# Substitutions in a nanobody against a Nitrospirota adaptor protein

The target, an adaptor protein from unclassified Nitrospirota (possibly one domain of it): MPTEITTTGTDTGLDARVIVFNCECHTYQQVIALFCQYIPGMTSSKAFELAWEIDHDGEAVVFAGPLKQAEEIAAKLAGGGLRVAVQ

The starting binder, a nanobody numbered sequentially along its chain: QVKLQQSGGGLVQPGGSLRLSCAASESIDGMYVEGWYRQAPGNQRELVATIFISGRINYADSVKGRFTISRDNAKNTVYLQMNNLEPGDTAVYYCNLFVVRSPTSADDYWGQGTQVTVSS

The predicted pose of the binder on its target:
Amino acid sequence: MPTEITTTGTDTGLDARVIVFNCECHTYQQVIALFCQYIPGMTSSKAFELAWEIDHDGEAVVFAGPLKQAEEIAAKLAGGGLRVAVQ
Amino acid sequence: QVKLQQSGGGLVQPGGSLRLSCAASESIDGMYVEGWYRQAPGNQRELVATIFISGRINYADSVKGRFTISRDNAKNTVYLQMNNLEPGDTAVYYCNLFVVRSPTSADDYWGQGTQVTVSS
Repeated sequence: MPTEITTTGTDTGLDARVIVFNCECHTYQQVIALFCQYIPGMTSSKAFELAWEIDHDGEAVVFAGPLKQAEEIAAKLAGGGLRVAVQ
Repeated sequence: QVKLQQSGGGLVQPGGSLRLSCAASESIDGMYVEGWYRQAPGNQRELVATIFISGRINYADSVKGRFTISRDNAKNTVYLQMNNLEPGDTAVYYCNLFVVRSPTSADDYWGQGTQVTVSS
């Protein structure tokens, strides 16, 4: 699965969201490690919950905050091979 | 190796209550989520409720406010309290345990299923 980032939101003062989509390219342990490494305040327990949601719901919001920070996090997660969007 | 033994279920009138139980054969090492699913004839299996090791709980919209999931850690048992039952709740209910273990193992366990029938 190719790595890409899609940005579709506006910058009018609302929180930007980092969304990770399901792919068949990572184990749970790999996703948990990436989330814990790159998302501020992430715990392994929360990362597991998010990985489960991605696997079962197809996607999950893994971060919400200022657009610049969301873009930085998205770039790092995409560098690890995840399918990511900023909205 | 983990076995899930379900109990409870049966026939109940609309407005009635039932409590489902799902006992695991051993304590669980790992990050896990437990849940209840249901399947009515002709339909796909649908998620009803989940409870994570952290205690975080989610419900399907169709059961929110009427069903309660809980866990007794000492008994390795998860419960589904079903109140104000409706004919649309008629289904086979399955408990599920999903576990992520170090470093690469993930296991998915299912109970045998129990019939819940809501009819007047």

The site is helical. The target offers aromatic Tyr28, Phe48 and Trp52, polar Gln29, Ser44 and Ser45, and charged Lys46, Glu49 and Glu53, with Ile32 and His56 nearby. The binder meets it with all three variable loops, CDR1 to CDR3. Every complex here is a computer model, and every binding outcome is predicted rather than measured.

## p.Val33Ile and p.Asn58Tyr

What do larger side chains in CDR1 and CDR2 do? The mutant underperforms the starting design badly in silico, with no reliable binding pose. Binder Val33 normally rests against target Phe48 and Trp52, while binder Asn58 has no steady partner. Isoleucine may crowd those rings, though the tyrosine could also be responsible.

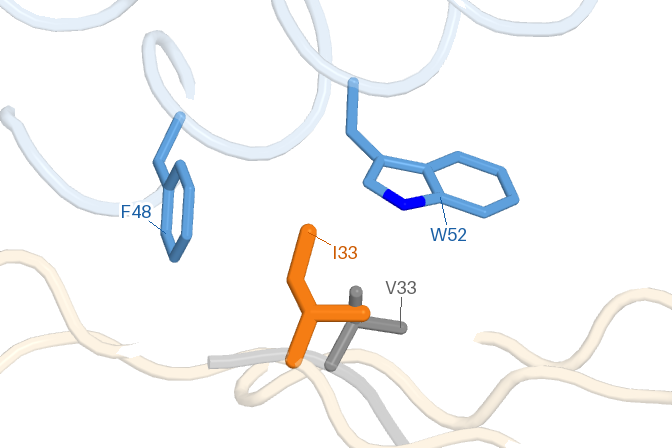
Binder p.Val33Ile beside target Phe48 and Trp52, with the old side chain gray, the new one orange and target residues blue. Dashes in these pictures mark polar contacts in a single prediction; a bond that most other predictions lack is treated as absent in the text.

## p.Phe52Gly, p.Ser54Met and p.Ser105Arg

How do two CDR2 substitutions fare alongside a CDR3 arginine? Predicted affinity falls steeply, and the placement becomes uncertain. Glycine removes the ring covering target Phe48, Glu49 and Trp52, and methionine cannot reproduce binder Ser54's hydrogen bond to target Glu49. Binder Ser105 bonds to target Gln29 through backbone, which arginine could in principle preserve.

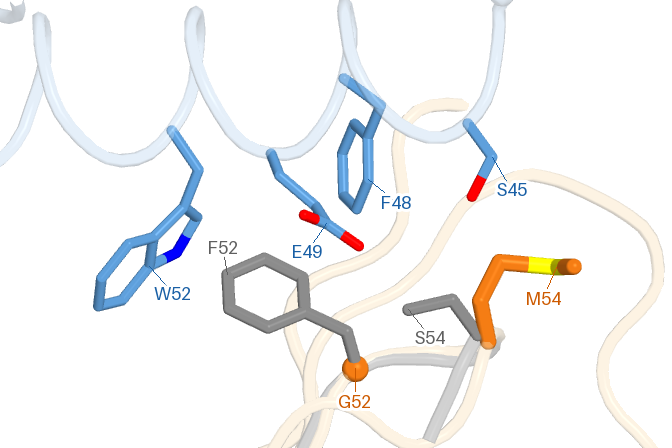
Binder p.Phe52Gly and p.Ser54Met, overlaid on the earlier pose, near target Phe48, Glu49 and Trp52.

## p.Phe98His and p.Pro103His

What happens with two histidines in CDR3? They are predicted to destabilize the complex severely, leaving no dependable pose. Binder Phe98 touches target Tyr28, Phe48 and Trp52, a cluster that probably suits a polar ring less well. Replacing binder Pro103, backbone-bonded to target Gln29, may also loosen the loop.

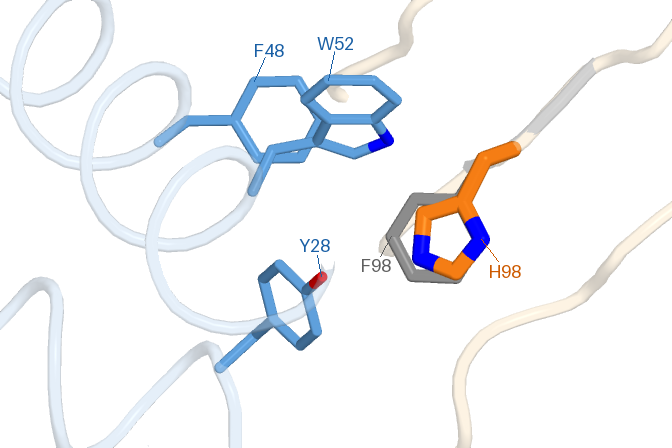
Binder p.Phe98His, overlaid on the earlier pose, among target Tyr28, Phe48 and Trp52.

## p.Tyr32Ser and p.Phe98Asn

Can small polar residues replace two aromatics? Predicted affinity drops sharply, and the model cannot settle on a pose. Binder Tyr32 only grazes target Phe48, so losing binder Phe98's packing against the target's rings is the likelier cause.

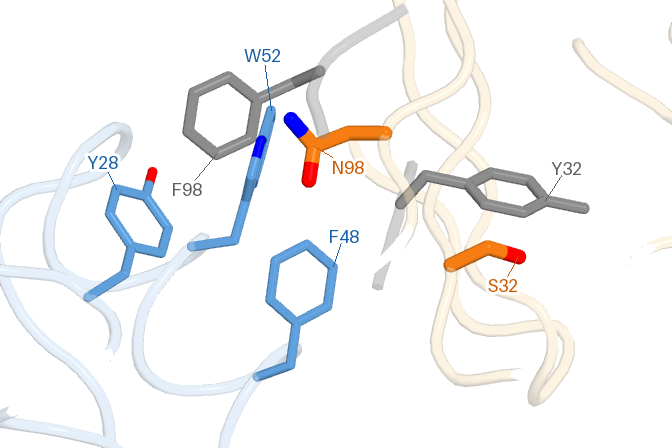
Binder p.Phe98Asn and p.Tyr32Ser near target Tyr28, Phe48 and Trp52.

## p.Val100Ile and p.Pro103Ala

What follows from lengthening one CDR3 side chain and removing a proline? The pair is predicted to stabilize the complex, making this the best design so far. Binder Ile100 retains valine's packing on target Tyr28 and Phe48, though not on Gln29, and its extra carbon may fill the space better. Binder Ala103 loses proline's backbone hydrogen bond and just brushes target Gln29. Another backbone bond to that glutamine moves from binder Arg101 to Ser102, suggesting that the loop readjusts.

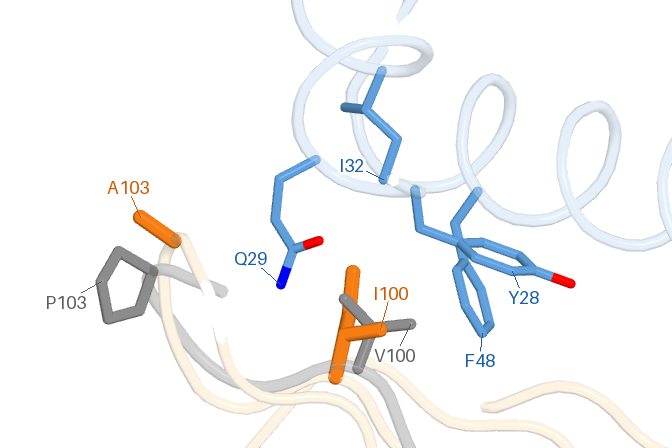
Binder p.Val100Ile and p.Pro103Ala beside target Tyr28, Gln29 and Phe48.

## p.Tyr32Phe and p.Phe52Tyr

Does it matter which ring carries a hydroxyl? This mutant greatly underperforms the best design so far in silico and lacks a trustworthy pose. Binder position 32, at the edge of target Phe48, loses the group. Binder position 52 gains it against target Phe48, Glu49 and Trp52, where it may lack room or a partner.

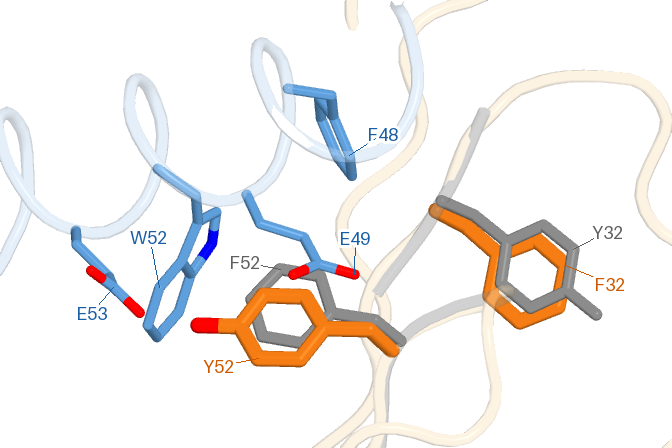
Binder p.Phe52Tyr and p.Tyr32Phe near target Phe48, Glu49 and Trp52.

## p.Met31Val, p.Phe52Ser and p.Ser102Asn

How does one substitution in each loop fare? Predicted affinity falls a long way, and no clear pose emerges. Valine shortens the side chain reaching target Ser44 and Phe48, while serine removes binder Phe52's broad nonpolar face. Asparagine could also disturb binder position 102's backbone bond to target Gln29.

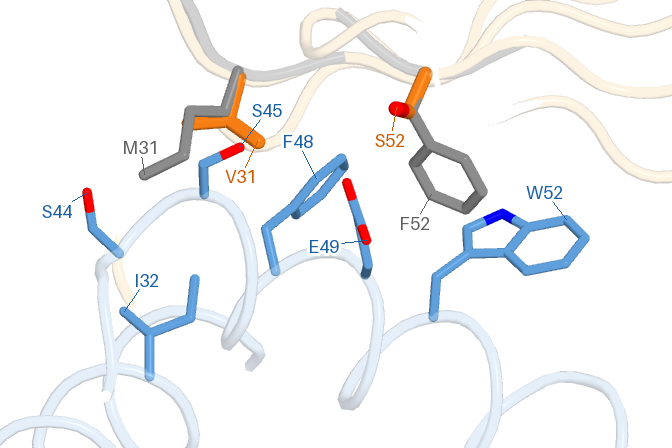
Binder p.Met31Val and p.Phe52Ser, overlaid on the earlier pose, near target Ser44, Phe48 and Trp52.

## p.Met31Leu, p.Arg56Lys and p.Ala106Glu

What about two conservative substitutions and an added acid? Predicted affinity rises, and all three are carried forward. Binder Leu31 keeps methionine's contacts with target Ser44 and Phe48 and also reaches Ser45. Binder Lys56 retains arginine's salt bridge to target Glu53 and loses the one to Glu49, though it still packs there and remains near the like-charged target Lys46. Binder Glu106 skims target Tyr28 and Gln29, where alanine had no steady contact. Leucine's fit may explain the gain, but it is not tested alone.

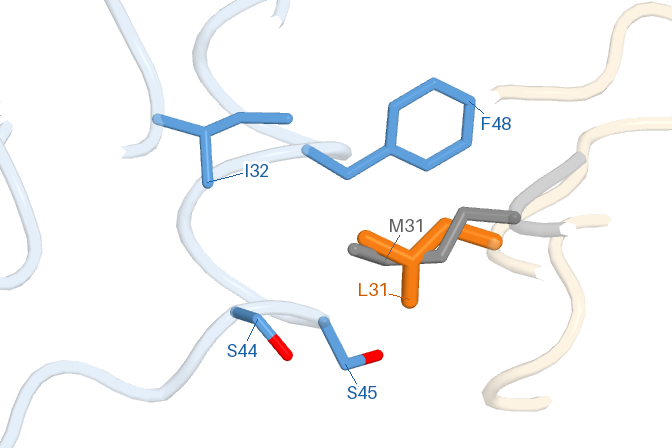
Binder p.Met31Leu beside target Ser44, Ser45 and Phe48.

## p.Val33Ala, p.Ile53Asp and p.Asp108Asn

What results from trimming a valine, adding one acid and removing another? The mutant is predicted to destabilize the complex strongly, and its pose is unresolved. Alanine probably leaves a gap against target Phe48 and Trp52. Aspartate puts a charge at binder position 53, which grazes target Ser45, while binder Asp108 has no steady contact to lose.

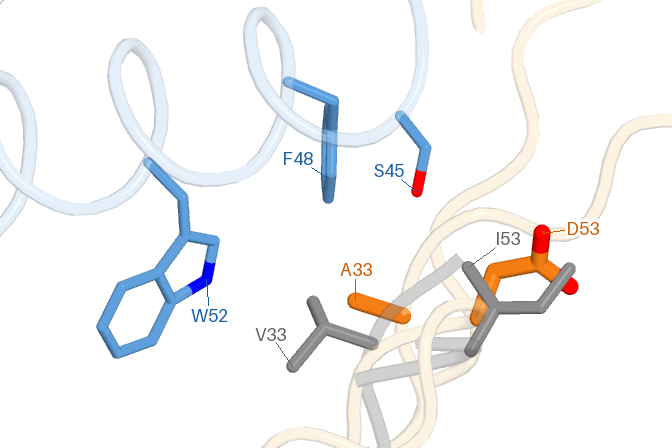
Binder p.Val33Ala and p.Ile53Asp near target Ser45, Phe48 and Trp52.

## p.Phe52Tyr and p.Phe98Ile

Can both phenylalanines be replaced with other bulky residues? In silico the mutant underperforms by a wide margin, with no convincing pose. Both original rings contact target Phe48 and Trp52. Tyrosine adds a polar tip and isoleucine gives up a flat face, so either could spoil that packing.

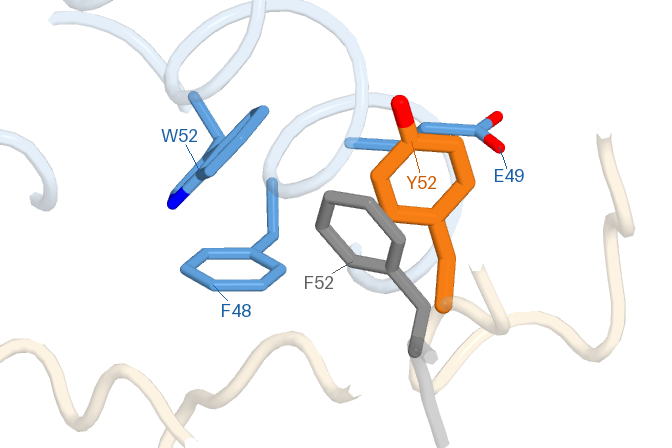
Binder p.Phe52Tyr beside target Phe48, Glu49 and Trp52.

## p.Ser54His and p.Ala103Gln

How do larger polar residues fare at two small positions? Predicted affinity falls heavily, and the binder has no assured placement. Histidine can donate a hydrogen bond, but perhaps not from where binder Ser54 reaches target Glu49. Glutamine adds bulk where binder Ala103 lightly touches target Gln29.

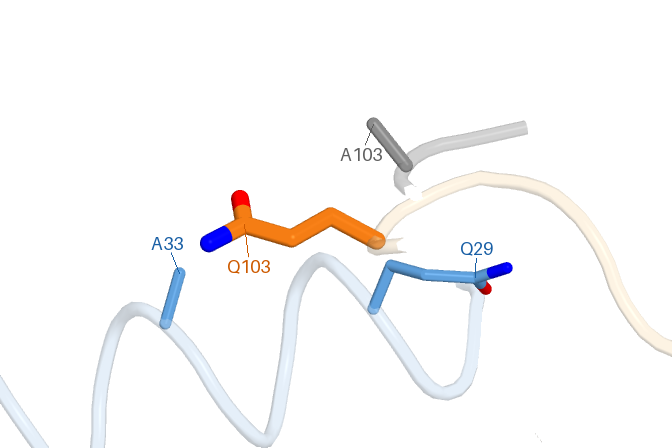
Binder p.Ala103Gln, overlaid on the earlier pose, near target Gln29 and Ala33.

## p.Ser105Arg and p.Asp108Asn

What does a more positive CDR3 do? The mutant outperforms the best design so far in silico and takes its place. Binder Arg105 keeps serine's backbone hydrogen bond to target Gln29, and binder position 108 still has no steady partner, so the contacts do not explain the gain. Both substitutions appeared earlier in poorly performing mutants, showing how companions can mask a tolerated change.

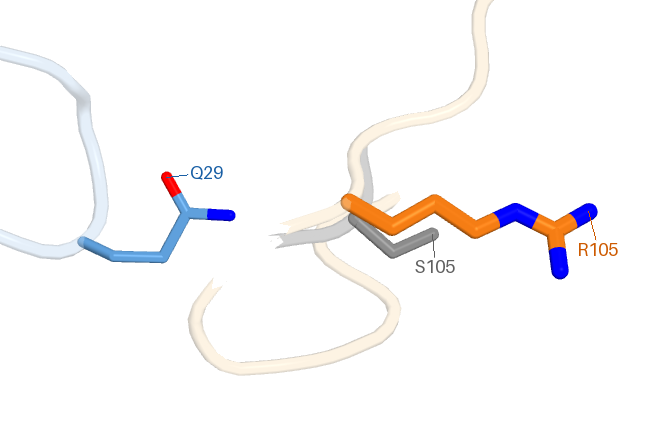
Binder p.Ser105Arg beside target Gln29.

## p.Phe52Leu, p.Ile53Pro and p.Ala103Ser

What happens when leucine and proline enter CDR2 and serine enters CDR3? They are predicted to destabilize the complex greatly, and the pose shifts. Binder Leu52 keeps target Glu49 and Trp52 but trades Phe48 for Glu53. Binder Pro53 packs on target Phe48, whereas isoleucine grazed Ser45, and binder position 103 still brushes target Gln29. Binder Lys56 moves away from target Lys46 and Glu49, and binder Ser102 loses its backbone bond to target Gln29. The new packing apparently cannot offset these losses.

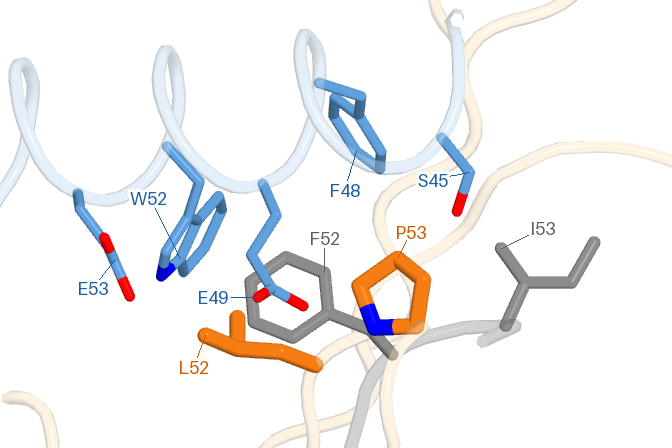
Binder p.Phe52Leu and p.Ile53Pro near target Phe48, Glu49, Trp52 and Glu53.

## p.Leu31Ser and p.Ile100Leu

How do a CDR1 serine and a differently branched CDR3 residue fare? Predicted affinity drops markedly. Binder Ser31 keeps target Phe48 but loses Ser44 and Ser45. Binder Leu100 touches target Tyr28, Gln29 and Phe48, as isoleucine does in the best design so far, and binder Glu106 gains packing on target Tyr28. The lost coverage points to position 31, although leucine's shape at 100 may also matter.

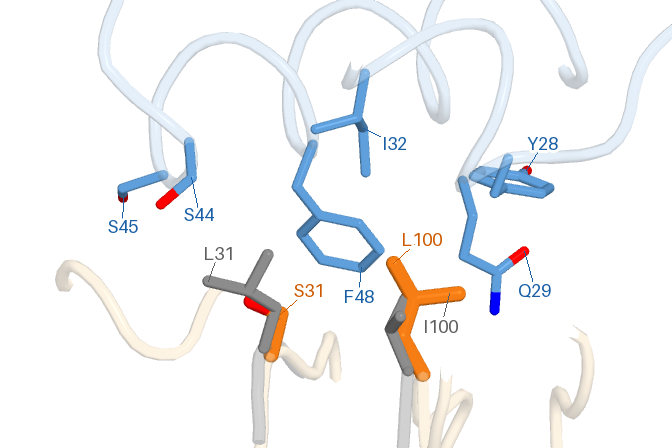
Binder p.Ile100Leu and p.Leu31Ser near target Tyr28, Gln29, Ser44, Ser45 and Phe48.

## p.Tyr32Asp and p.Ser54Lys

What do an acid in CDR1 and a base in CDR2 bring? The mutant underperforms severely in silico, without a credible pose. Lysine complements target Glu49 in charge but may be too long to replace binder Ser54's hydrogen bond. Aspartate replaces a ring bordering target Phe48 with a charge that is costly to bury.

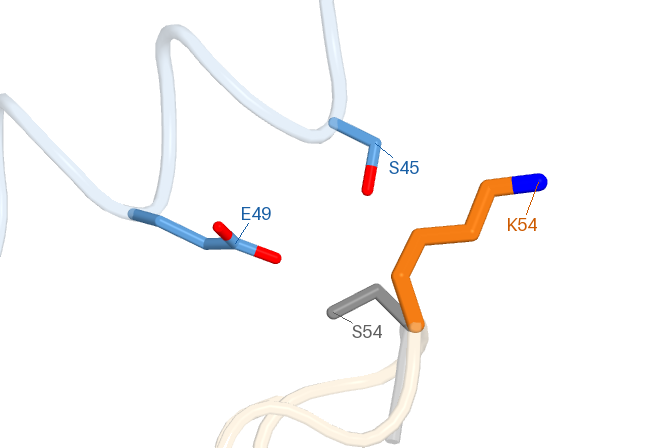
Binder p.Ser54Lys, overlaid on the earlier pose, near target Ser45 and Glu49.

## p.Val33Trp, p.Ile100Gln and p.Glu106Phe

What comes of two new aromatics and an amide? Predicted affinity plunges, and the pose is indeterminate. Tryptophan probably overfills binder Val33's space against target Phe48 and Trp52. Glutamine brings polarity to the packing on target Tyr28 and Phe48, while phenylalanine replaces a glutamate that only skims target Gln29.

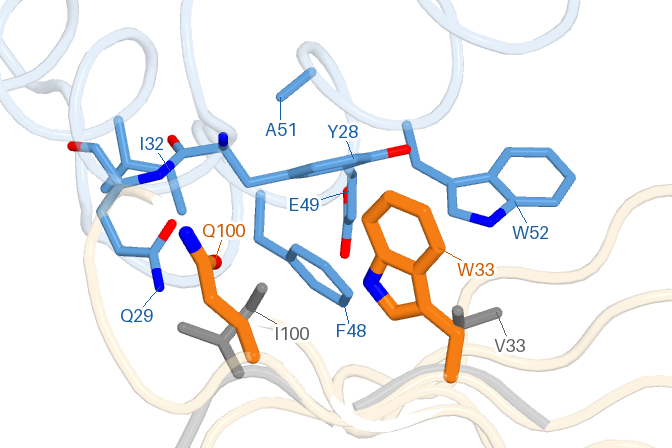
Binder p.Val33Trp and p.Ile100Gln near target Tyr28, Phe48 and Trp52.

## p.Phe52Tyr, p.Phe98Tyr and p.Ser102Ala

What if two rings gain hydroxyls and a serine loses one? The mutant is predicted to destabilize the complex substantially, with no firm pose. Both new hydroxyls sit on rings that packed against target Phe48, where they may be hard to accommodate. Alanine could in principle keep binder position 102's backbone bond to target Gln29.

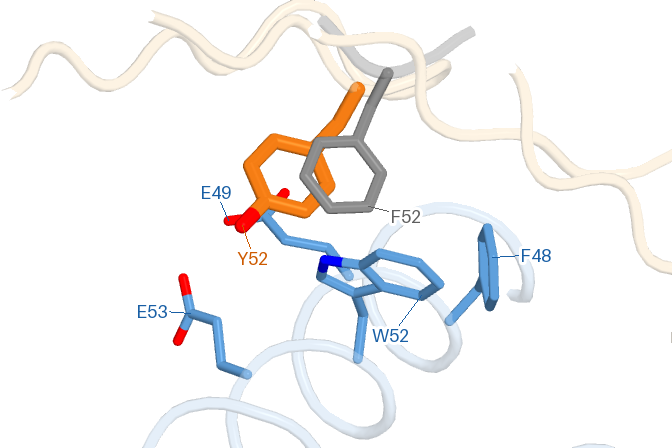
Binder p.Phe52Tyr near target Phe48, Glu49, Trp52 and Glu53.

## p.Phe52Tyr and p.Thr104Ser

How does this tyrosine fare with a small CDR3 substitution? Predicted affinity falls steeply, and the pose cannot be trusted. Binder Thr104 scarcely touches target Gln29, so suspicion rests on the hydroxyl added near target Phe48, Glu49 and Trp52. All four mutants containing p.Phe52Tyr fare similarly, though none isolates it.

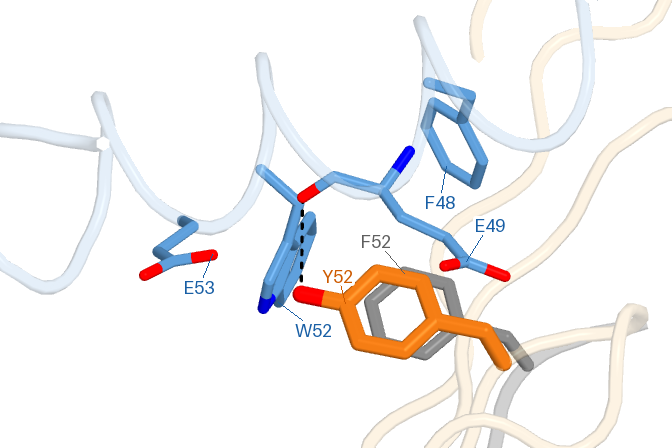
Binder p.Phe52Tyr with target Phe48, Glu49, Trp52 and Glu53.

## The final design

The best design overall carries p.Met31Leu, p.Arg56Lys, p.Val100Ile, p.Pro103Ala, p.Ser105Arg, p.Ala106Glu and p.Asp108Asn. It far outperforms the start in silico, with a confidently modeled interface.

Its sequence: QVKLQQSGGGLVQPGGSLRLSCAASESIDGLYVEGWYRQAPGNQRELVATIFISGKINYADSVKGRFTISRDNAKNTVYLQMNNLEPGDTAVYYCNLFVIRSATREDNYWGQGTQVTVSS

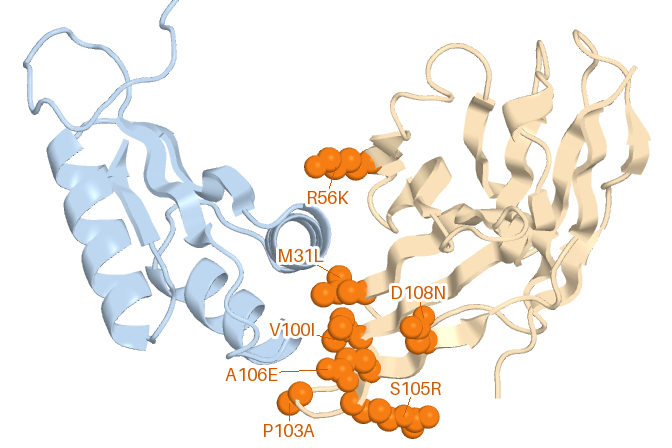
The final complex, with the target pale blue, the binder pale orange and side chains differing from the start as orange spheres.

## What this target wants from a binder

The predictions favor close nonpolar packing around target Tyr28, Phe48 and Trp52. On the binder, that means phenylalanine at 52 and 98, valine at 33, leucine at 31 and isoleucine at 100, with Thr50 and framework Leu47 also meeting target Trp52.

At the polar edges, they favor binder Ser54 hydrogen-bonding to target Glu49, with binder Lys56 packed alongside, and backbone bonds from binder positions 102 and 105 to target Gln29. Binder positions 103, 105, 106 and 108 tolerate some change.

They disfavor replacing either phenylalanine, even with tyrosine, as well as resizing binder Val33, enlarging Ser54, shortening Leu31 or replacing Tyr32. Because every mutant combines substitutions, these preferences are inferred from recurring patterns.